Side-chain replacements in a minibinder against a Pseudonocardia PE family protein

The target was a PE family protein from Pseudonocardia, or possibly one domain of it: MPGQFPPATLRIELSSIPTVRAAFDDALAELRPHLVRLRQDGYIPEPWLGDPISAEVAGTYNRKVMDAPDGPYAAMVALEAELLRIRDALQAMEDDYRRTEGENAALWGRA

The starting design was an 82-residue minibinder: SPESVEMLEEMLSFPQHNKDPREITKYFTASLEKVPPEETLFRRMIRALILIAKVAIGDPDPEPIYDMIKKLIRAAILLLSA

Modelled complex:
């Protein structure tokens, strides 16, 4: 992005920000039940067949999925954090635009 | 910018032709390396996409994850194409 040029290349329609923020809110809403489900049910508690091979398979699964720092549970936690940061940045952009408009209106309105 | 939108359109189309989430992860990571560091929001959006693709690694039914990727890329295109 050529950051020294006029905002035409960086122009963000203020009306677009709420729509984009909503898409990220929707992604968060889709992600969070999976996180809840993984925290509650992601561990395989007991073998269905009651044999030692099924218990070993469950233990290996739990280590790879729930406990590994590079596993899918850790990735989902990191994703939630990143989606929140994006959503918060979009909200801050909207708030900043509205504050700037309000400050300009207040300056002009104080005759 | 037109370059950022073109990149996002390529990122949108890649998973339609390659459903291997490890390859998708590599492709999105290479795309992030092309984004100037001052575009902090755009880089963060691509990082989120990389993390979503990593979630698909090992998922037996990744189509809902691919739908989320598509939705978020289209939102990023909307943001940047005004």
């Amino acid at each position: 992005m050529p950051g020294q040029f006029p905002p035409a290349t960086l122009r963000i329609e203020l009306s677009s920000i709420p729509t984009v923020r909503a898409a990220f809110d929707d992604a968060l809403a889709e992600l969070r039940p999976h996180l809840v489900r993984l925290r509650q049910d992601g561990y395989i508690p007991e073998p269905w067949l009651g044999d030692p091979i099924s218990a070993e398979v469950a233990g290996t699964y739990n280590r790879k999925v729930m406990d590994a720092p590079d596993g899918p549970y850790a990735a989902m936690v990191a994703l939630e954090a990143e989606l929140l940061r994006i959503r918060d940045a979009l909200q801050a952009m909207e708030d900043d635009y509205r504050r700037t408009e309000g400050e300009n209106a207040a300056l002009w309105g104080r005759a | 910018s037109p370059e950022s939108v073109e990149m996002l359109e390529e990122m949108l189309s890649f998973p339609q032709h390659n459903k291997d989430p490890r390859e998708i992860t590599k492709y999105f990571t290479a795309s992030l390396e092309k984004v100037p560091p001052e575009e902090t929001l755009f880089r963060r959006m691509i990082r989120a996409l990389i993390l979503i693709a990593k979630v698909a690694i090992g998922d037996p039914d990744p189509e809902p994850i691919y739908d989320m990727i598509k939705k978020l890329i289209r939102a990023a295109i909307l943001l940047l194409s005004a």

The site was a largely nonpolar helical face of the target, including V20, F24, A27, L79 and I86, with charged E30, E82 and R85 alongside and a loop running from Q4 to E13. The binder met it mainly with its third and fourth helices. All structures and outcomes here were predictions, with no measured affinities behind them. Each trial made one replacement in the working design, the best binder up to that point.

Trial 1 was L78K, at a fourth-helix leucine that rested on target T19 and V20. Predicted binding was essentially unchanged, so leucine stayed. The lysine only grazed target S16 and T19, suggesting that close packing here mattered little.

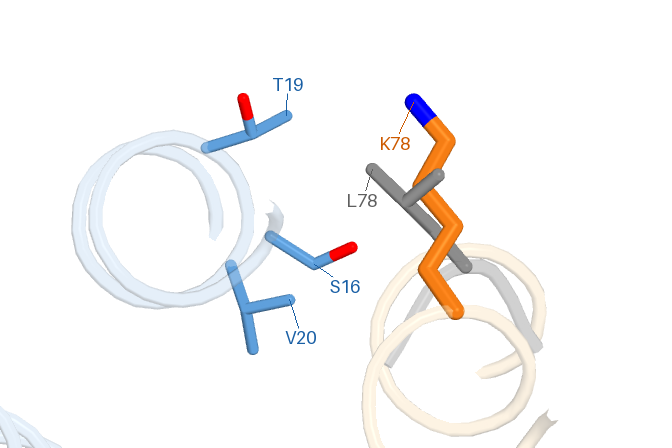
L78K is shown near target S16, T19 and V20, with the old side chain gray, the new one orange and target residues blue. These views use one predicted model apiece and draw its polar contacts as dashes; only those that persist from model to model count as bonds in the text.

Trial 2, S4A, changed a first-helix serine that had no steady contact with the target. The calculation favored it, and it entered the working design. Alanine touched target F5 and L10, while binder E39 gained contact with L10 and binder L78 lost target V20. A small, helix-friendly, nonpolar residue probably suited this hydrophobic stretch of loop.

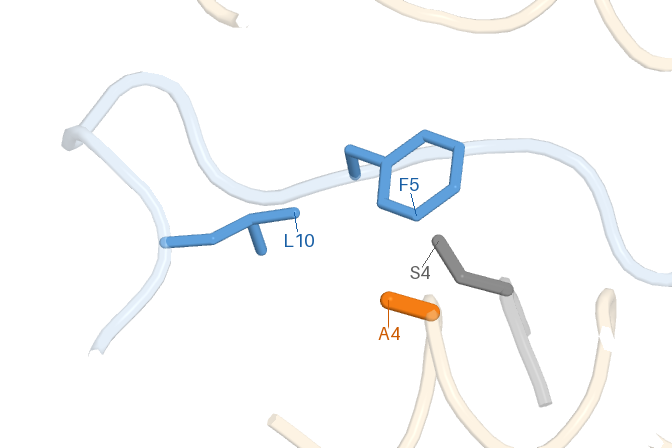
S4A is shown with target F5 and L10.

In trial 3, L80F replaced a fourth-helix leucine lying against target L10. The modelled interaction got stronger, and the replacement was kept. Phenylalanine reached both L10 and I12 of the target. Binder A82 also met I12, and binder S1 gained a hydrogen bond to the backbone of target R11. The larger ring may have spanned the two hydrophobic side chains and helped seat the loop.

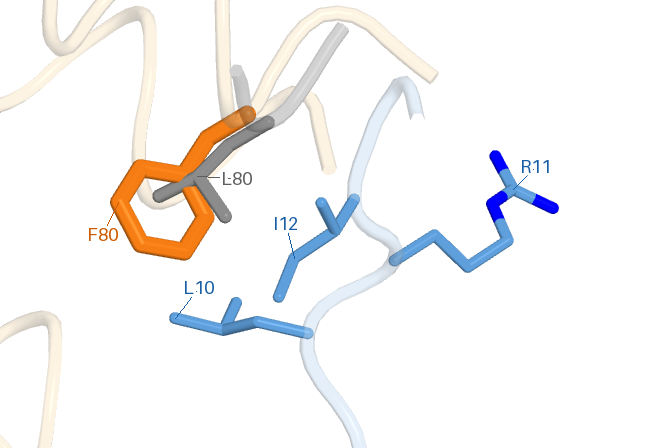
L80F is shown with target L10, R11 and I12.

Trial 4, I52A, shortened a third-helix isoleucine that touched target L79. The variant was superior by the score and became the working design. Alanine still touched that leucine, and binder M68 lost contact with target E30. These contacts did not explain the gain.

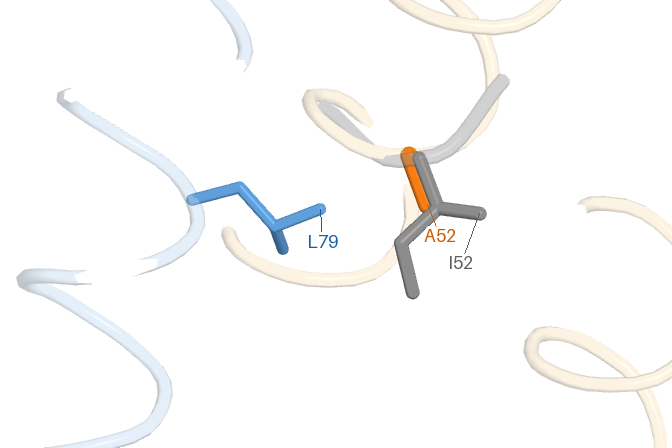
I52A is shown with target L79.

Trial 5 was K71L, at a fourth-helix lysine that formed a salt bridge with target E30. The calculation had no clear preference, and lysine remained. Leucine leaned on target A23, and binder M68 regained E30, so new packing may have offset the lost charge pair.

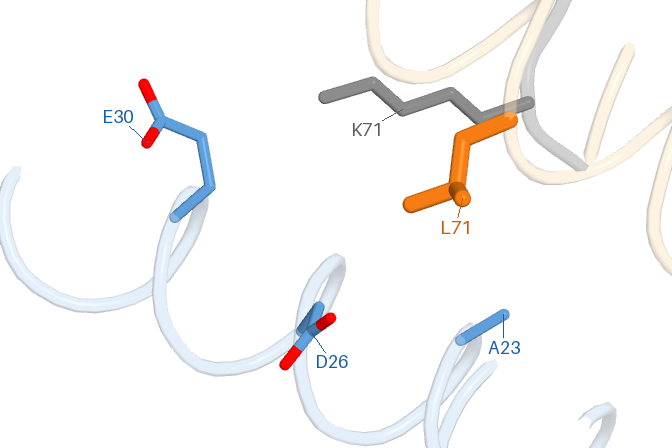
K71L is shown with target A23, D26 and E30.

Trial 6, E39Q, altered a loop glutamate that lay along target A8, T9 and L10 and hydrogen-bonded to the backbone of the latter two. Predicted binding held level, and glutamate stayed. Glutamine kept the L10 contact and bonded to the backbone of A8 instead, implying that the charge was dispensable.

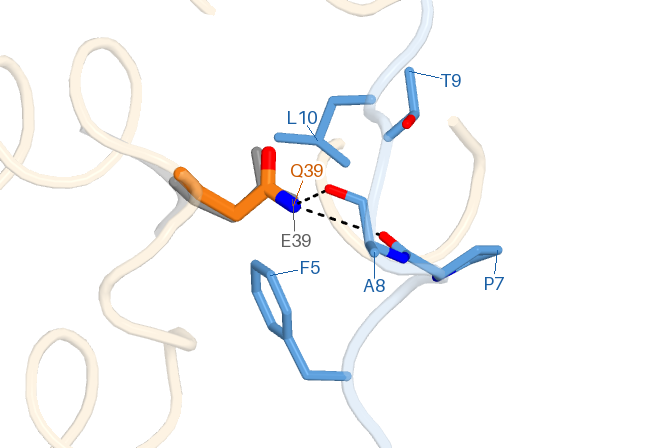
E39Q is shown with target A8, T9 and L10.

In trial 7, E3L replaced a first-helix glutamate touching target P6. The modelled interaction was about as strong as before, and the replacement was dropped. Leucine contacted target F5 instead, while binder E39 lost its hydrogen bond to target T9, perhaps an even trade.

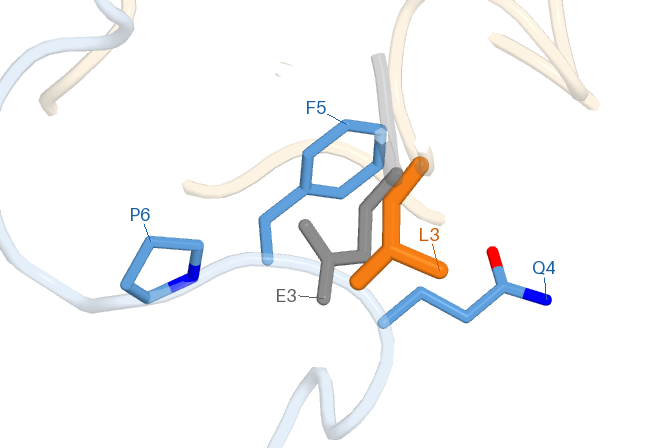
E3L is shown with target Q4, F5 and P6.

Trial 8 was R44V. This third-helix arginine formed a salt bridge with target E82 and lay against target I86 and the similarly charged R85. Predicted binding was greatly reduced, and arginine was retained. Valine touched target F5 and I86 but neither charged residue. A nonpolar side chain branched close to the backbone may have fitted this charged patch poorly.

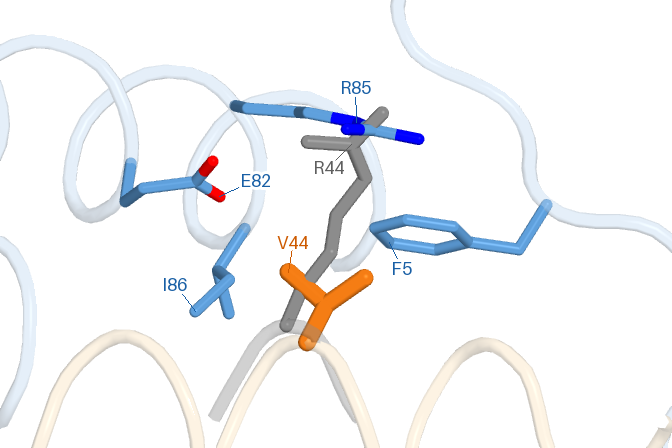
R44V is shown with target F5, E82, R85 and I86.

Trial 9, R44N, changed the same arginine beside target E82, R85 and I86. The variant scored about level with the working design, which stood. Asparagine touched E82 and I86 without a salt bridge. Elsewhere, binder S1 and E3 met target L10 and F5, respectively, and binder R47 came near the positive charge of R85. Losing the bridge therefore seemed insufficient to explain the valine result; a polar contact with E82 may have been enough.

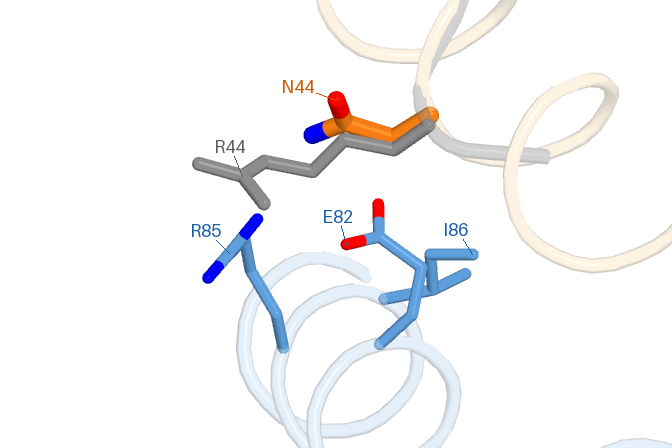
R44N is shown with target E82, R85 and I86.

Trial 10, S1Q, lengthened the binder's first residue, which hydrogen-bonded to the backbone of target R11. The calculation was indifferent, so serine stayed. Glutamine preserved that bond and added contact with target L10 and R11, apparently to little benefit.

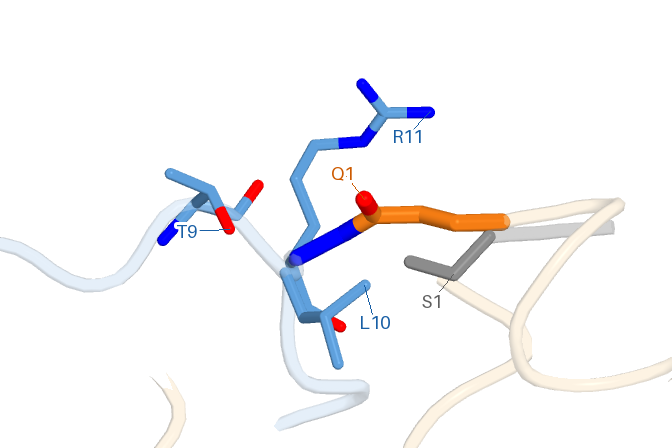
S1Q is shown with target T9, L10 and R11.

In trial 11, E38Q neutralized a loop glutamate with no persistent target partner. Predicted binding hardly moved, and the working design stood. Glutamine found no partner either, which probably accounted for the result, although binder S1 picked up target L10.

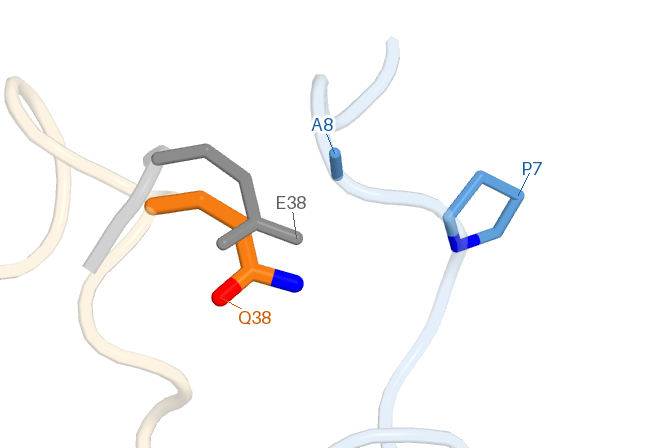
E38Q is shown with target P7 and A8.

Trial 12, F80I, replaced the fourth-helix phenylalanine spanning target L10 and I12. The modelled interaction got weaker, and phenylalanine was kept. Isoleucine reached only L10. Binder S1 lost its hydrogen bond to target R11, and binder A82 lost R11 and I12, though binder E3 and L78 gained target F5 and V20. As with the original leucine, an aliphatic side chain seemed to engage the loop less fully than the ring did.

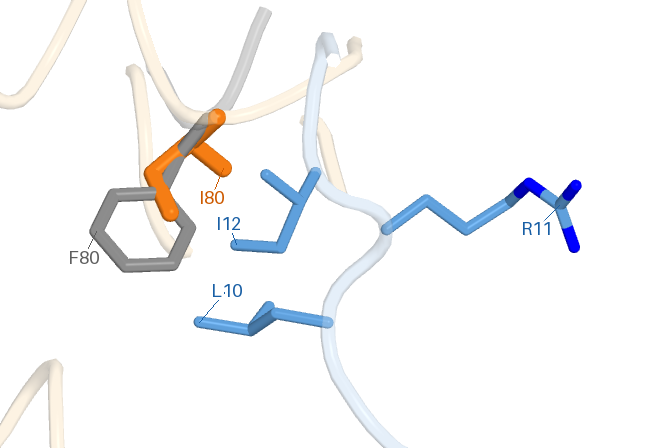
F80I is shown with target L10, R11 and I12.

Trial 13 was E39S, again at the loop glutamate running along target A8 through L10. Predicted binding was much the same, and glutamate remained. Serine made only a hydrogen bond to the backbone of A8, suggesting that the longer side chain's packing was not essential.

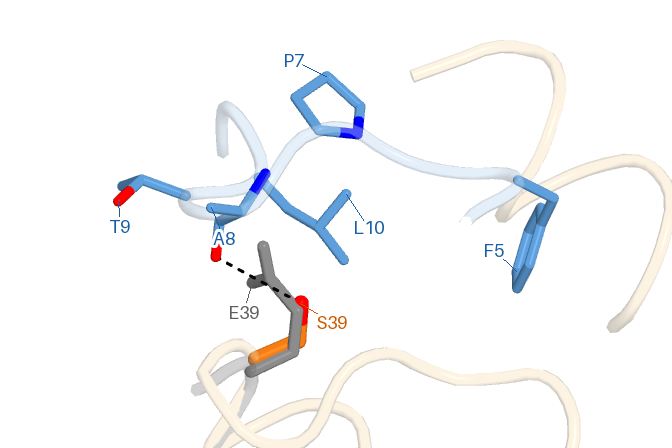
E39S is shown with target A8, T9 and L10.

In trial 14, F42L removed a third-helix ring resting on target L10. The calculation rated the two designs alike, and phenylalanine stayed. Leucine made the same contact, so a nonpolar side chain without a ring appeared sufficient here.

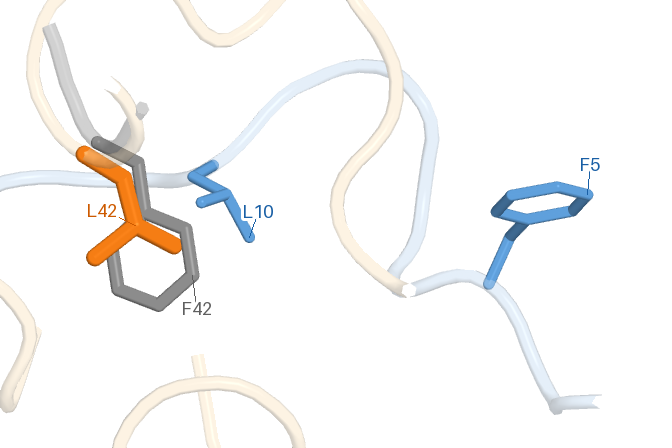
F42L is shown with target F5 and L10.

Trial 15, L72F, enlarged a fourth-helix leucine seated against target F24 and A27. The variant was far inferior by the score and was set aside. Phenylalanine kept both contacts and reached target L83, while binder S1 met target L10 and the backbone of binder A82 hydrogen-bonded to target R11. The added contacts did not explain the loss, but the rigid ring may have crowded a space that leucine already filled.

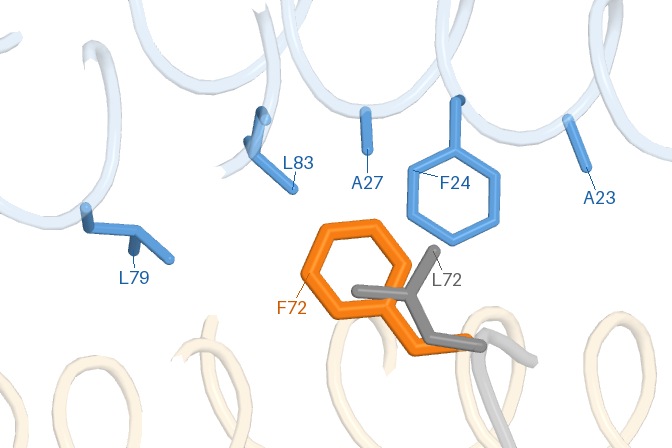
L72F is shown with target F24, A27 and L83.

Trial 16, A82S, changed the binder's terminal alanine, which touched target R11, I12 and E13. The modelled interaction held steady, and alanine was retained. Serine kept the same neighbors, and binder S1 gained target L10. The hydroxyl seemed to add little.

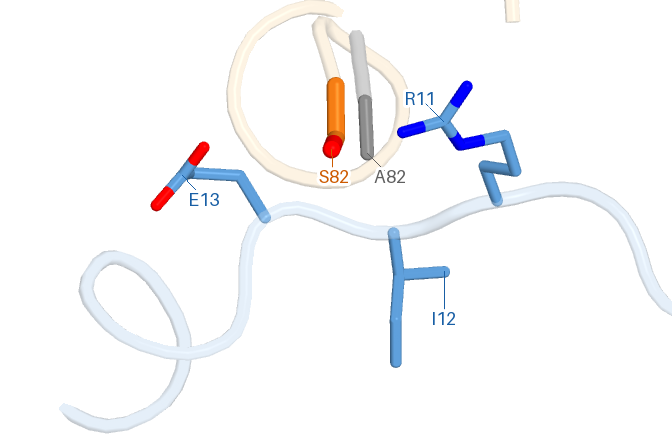
A82S is shown with target R11, I12 and E13.

Trial 17 was D67N, at a fourth-helix aspartate with no lasting target contact. Predicted binding was effectively unchanged, and aspartate stayed. Asparagine also remained clear of the target, probably too far away to matter.

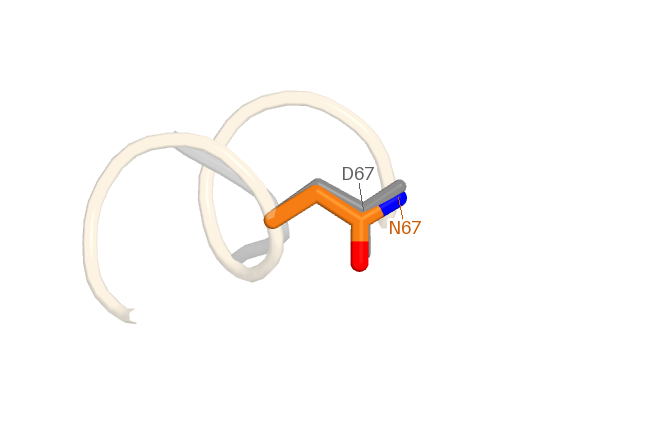
D67N is shown with no target residue close enough to draw.

In trial 18, E39Y replaced the loop glutamate that touched target A8 and bonded to the backbone of T9 and L10. The calculation favored neither version, so glutamate remained. Tyrosine lay against target F5, A8, T9 and L10 and hydrogen-bonded to the backbone of P6 and A8, while binder E3 also reached F5. Every residue tried here found a backbone partner in this loop, which may explain the tolerance.

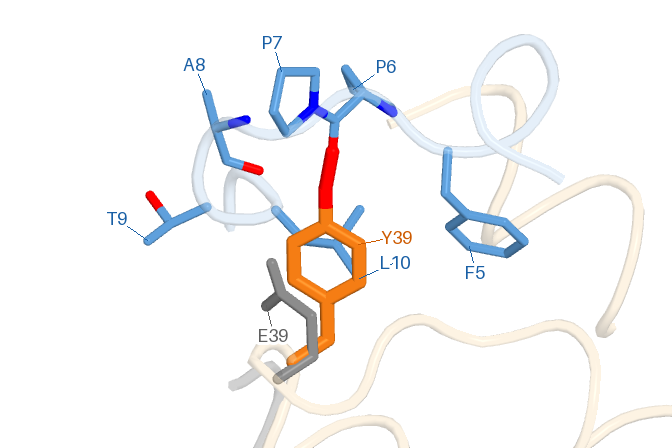
E39Y is shown with target F5, P6, A8, T9 and L10.

The best design overall carried S4A, I52A and L80F. It was strongly favored over the start by the calculation, and its interface was predicted with confidence. Its sequence was: SPEAVEMLEEMLSFPQHNKDPREITKYFTASLEKVPPEETLFRRMIRALILAAKVAIGDPDPEPIYDMIKKLIRAAILLFSA

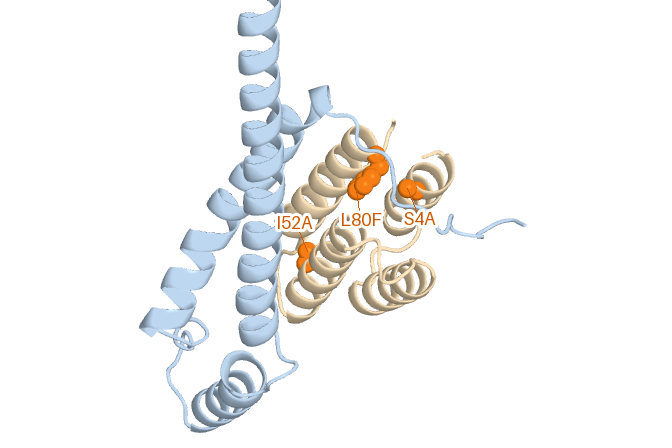
The final complex is shown with the target pale blue, the binder pale orange and the side chains that differ from the start as orange spheres.

What, then, did this target want from a binder? The predictions favored a nonpolar face, with binder M45, L51, V55, L72 and L79 covering the target helices, although of these only L72 was varied. Size mattered in both directions: alanine was preferred at binder position 52, against target L79, and phenylalanine at position 80, across target L10 and I12. Alanine also beat serine at position 4, beside the same loop.

At the polar contacts, the predictions accepted arginine or asparagine at binder position 44, facing target E82, and several hydrogen-bonding side chains at position 39. The choices they argued against were valine at 44 and phenylalanine at 72 above all, and then leucine or isoleucine in place of the ring at 80.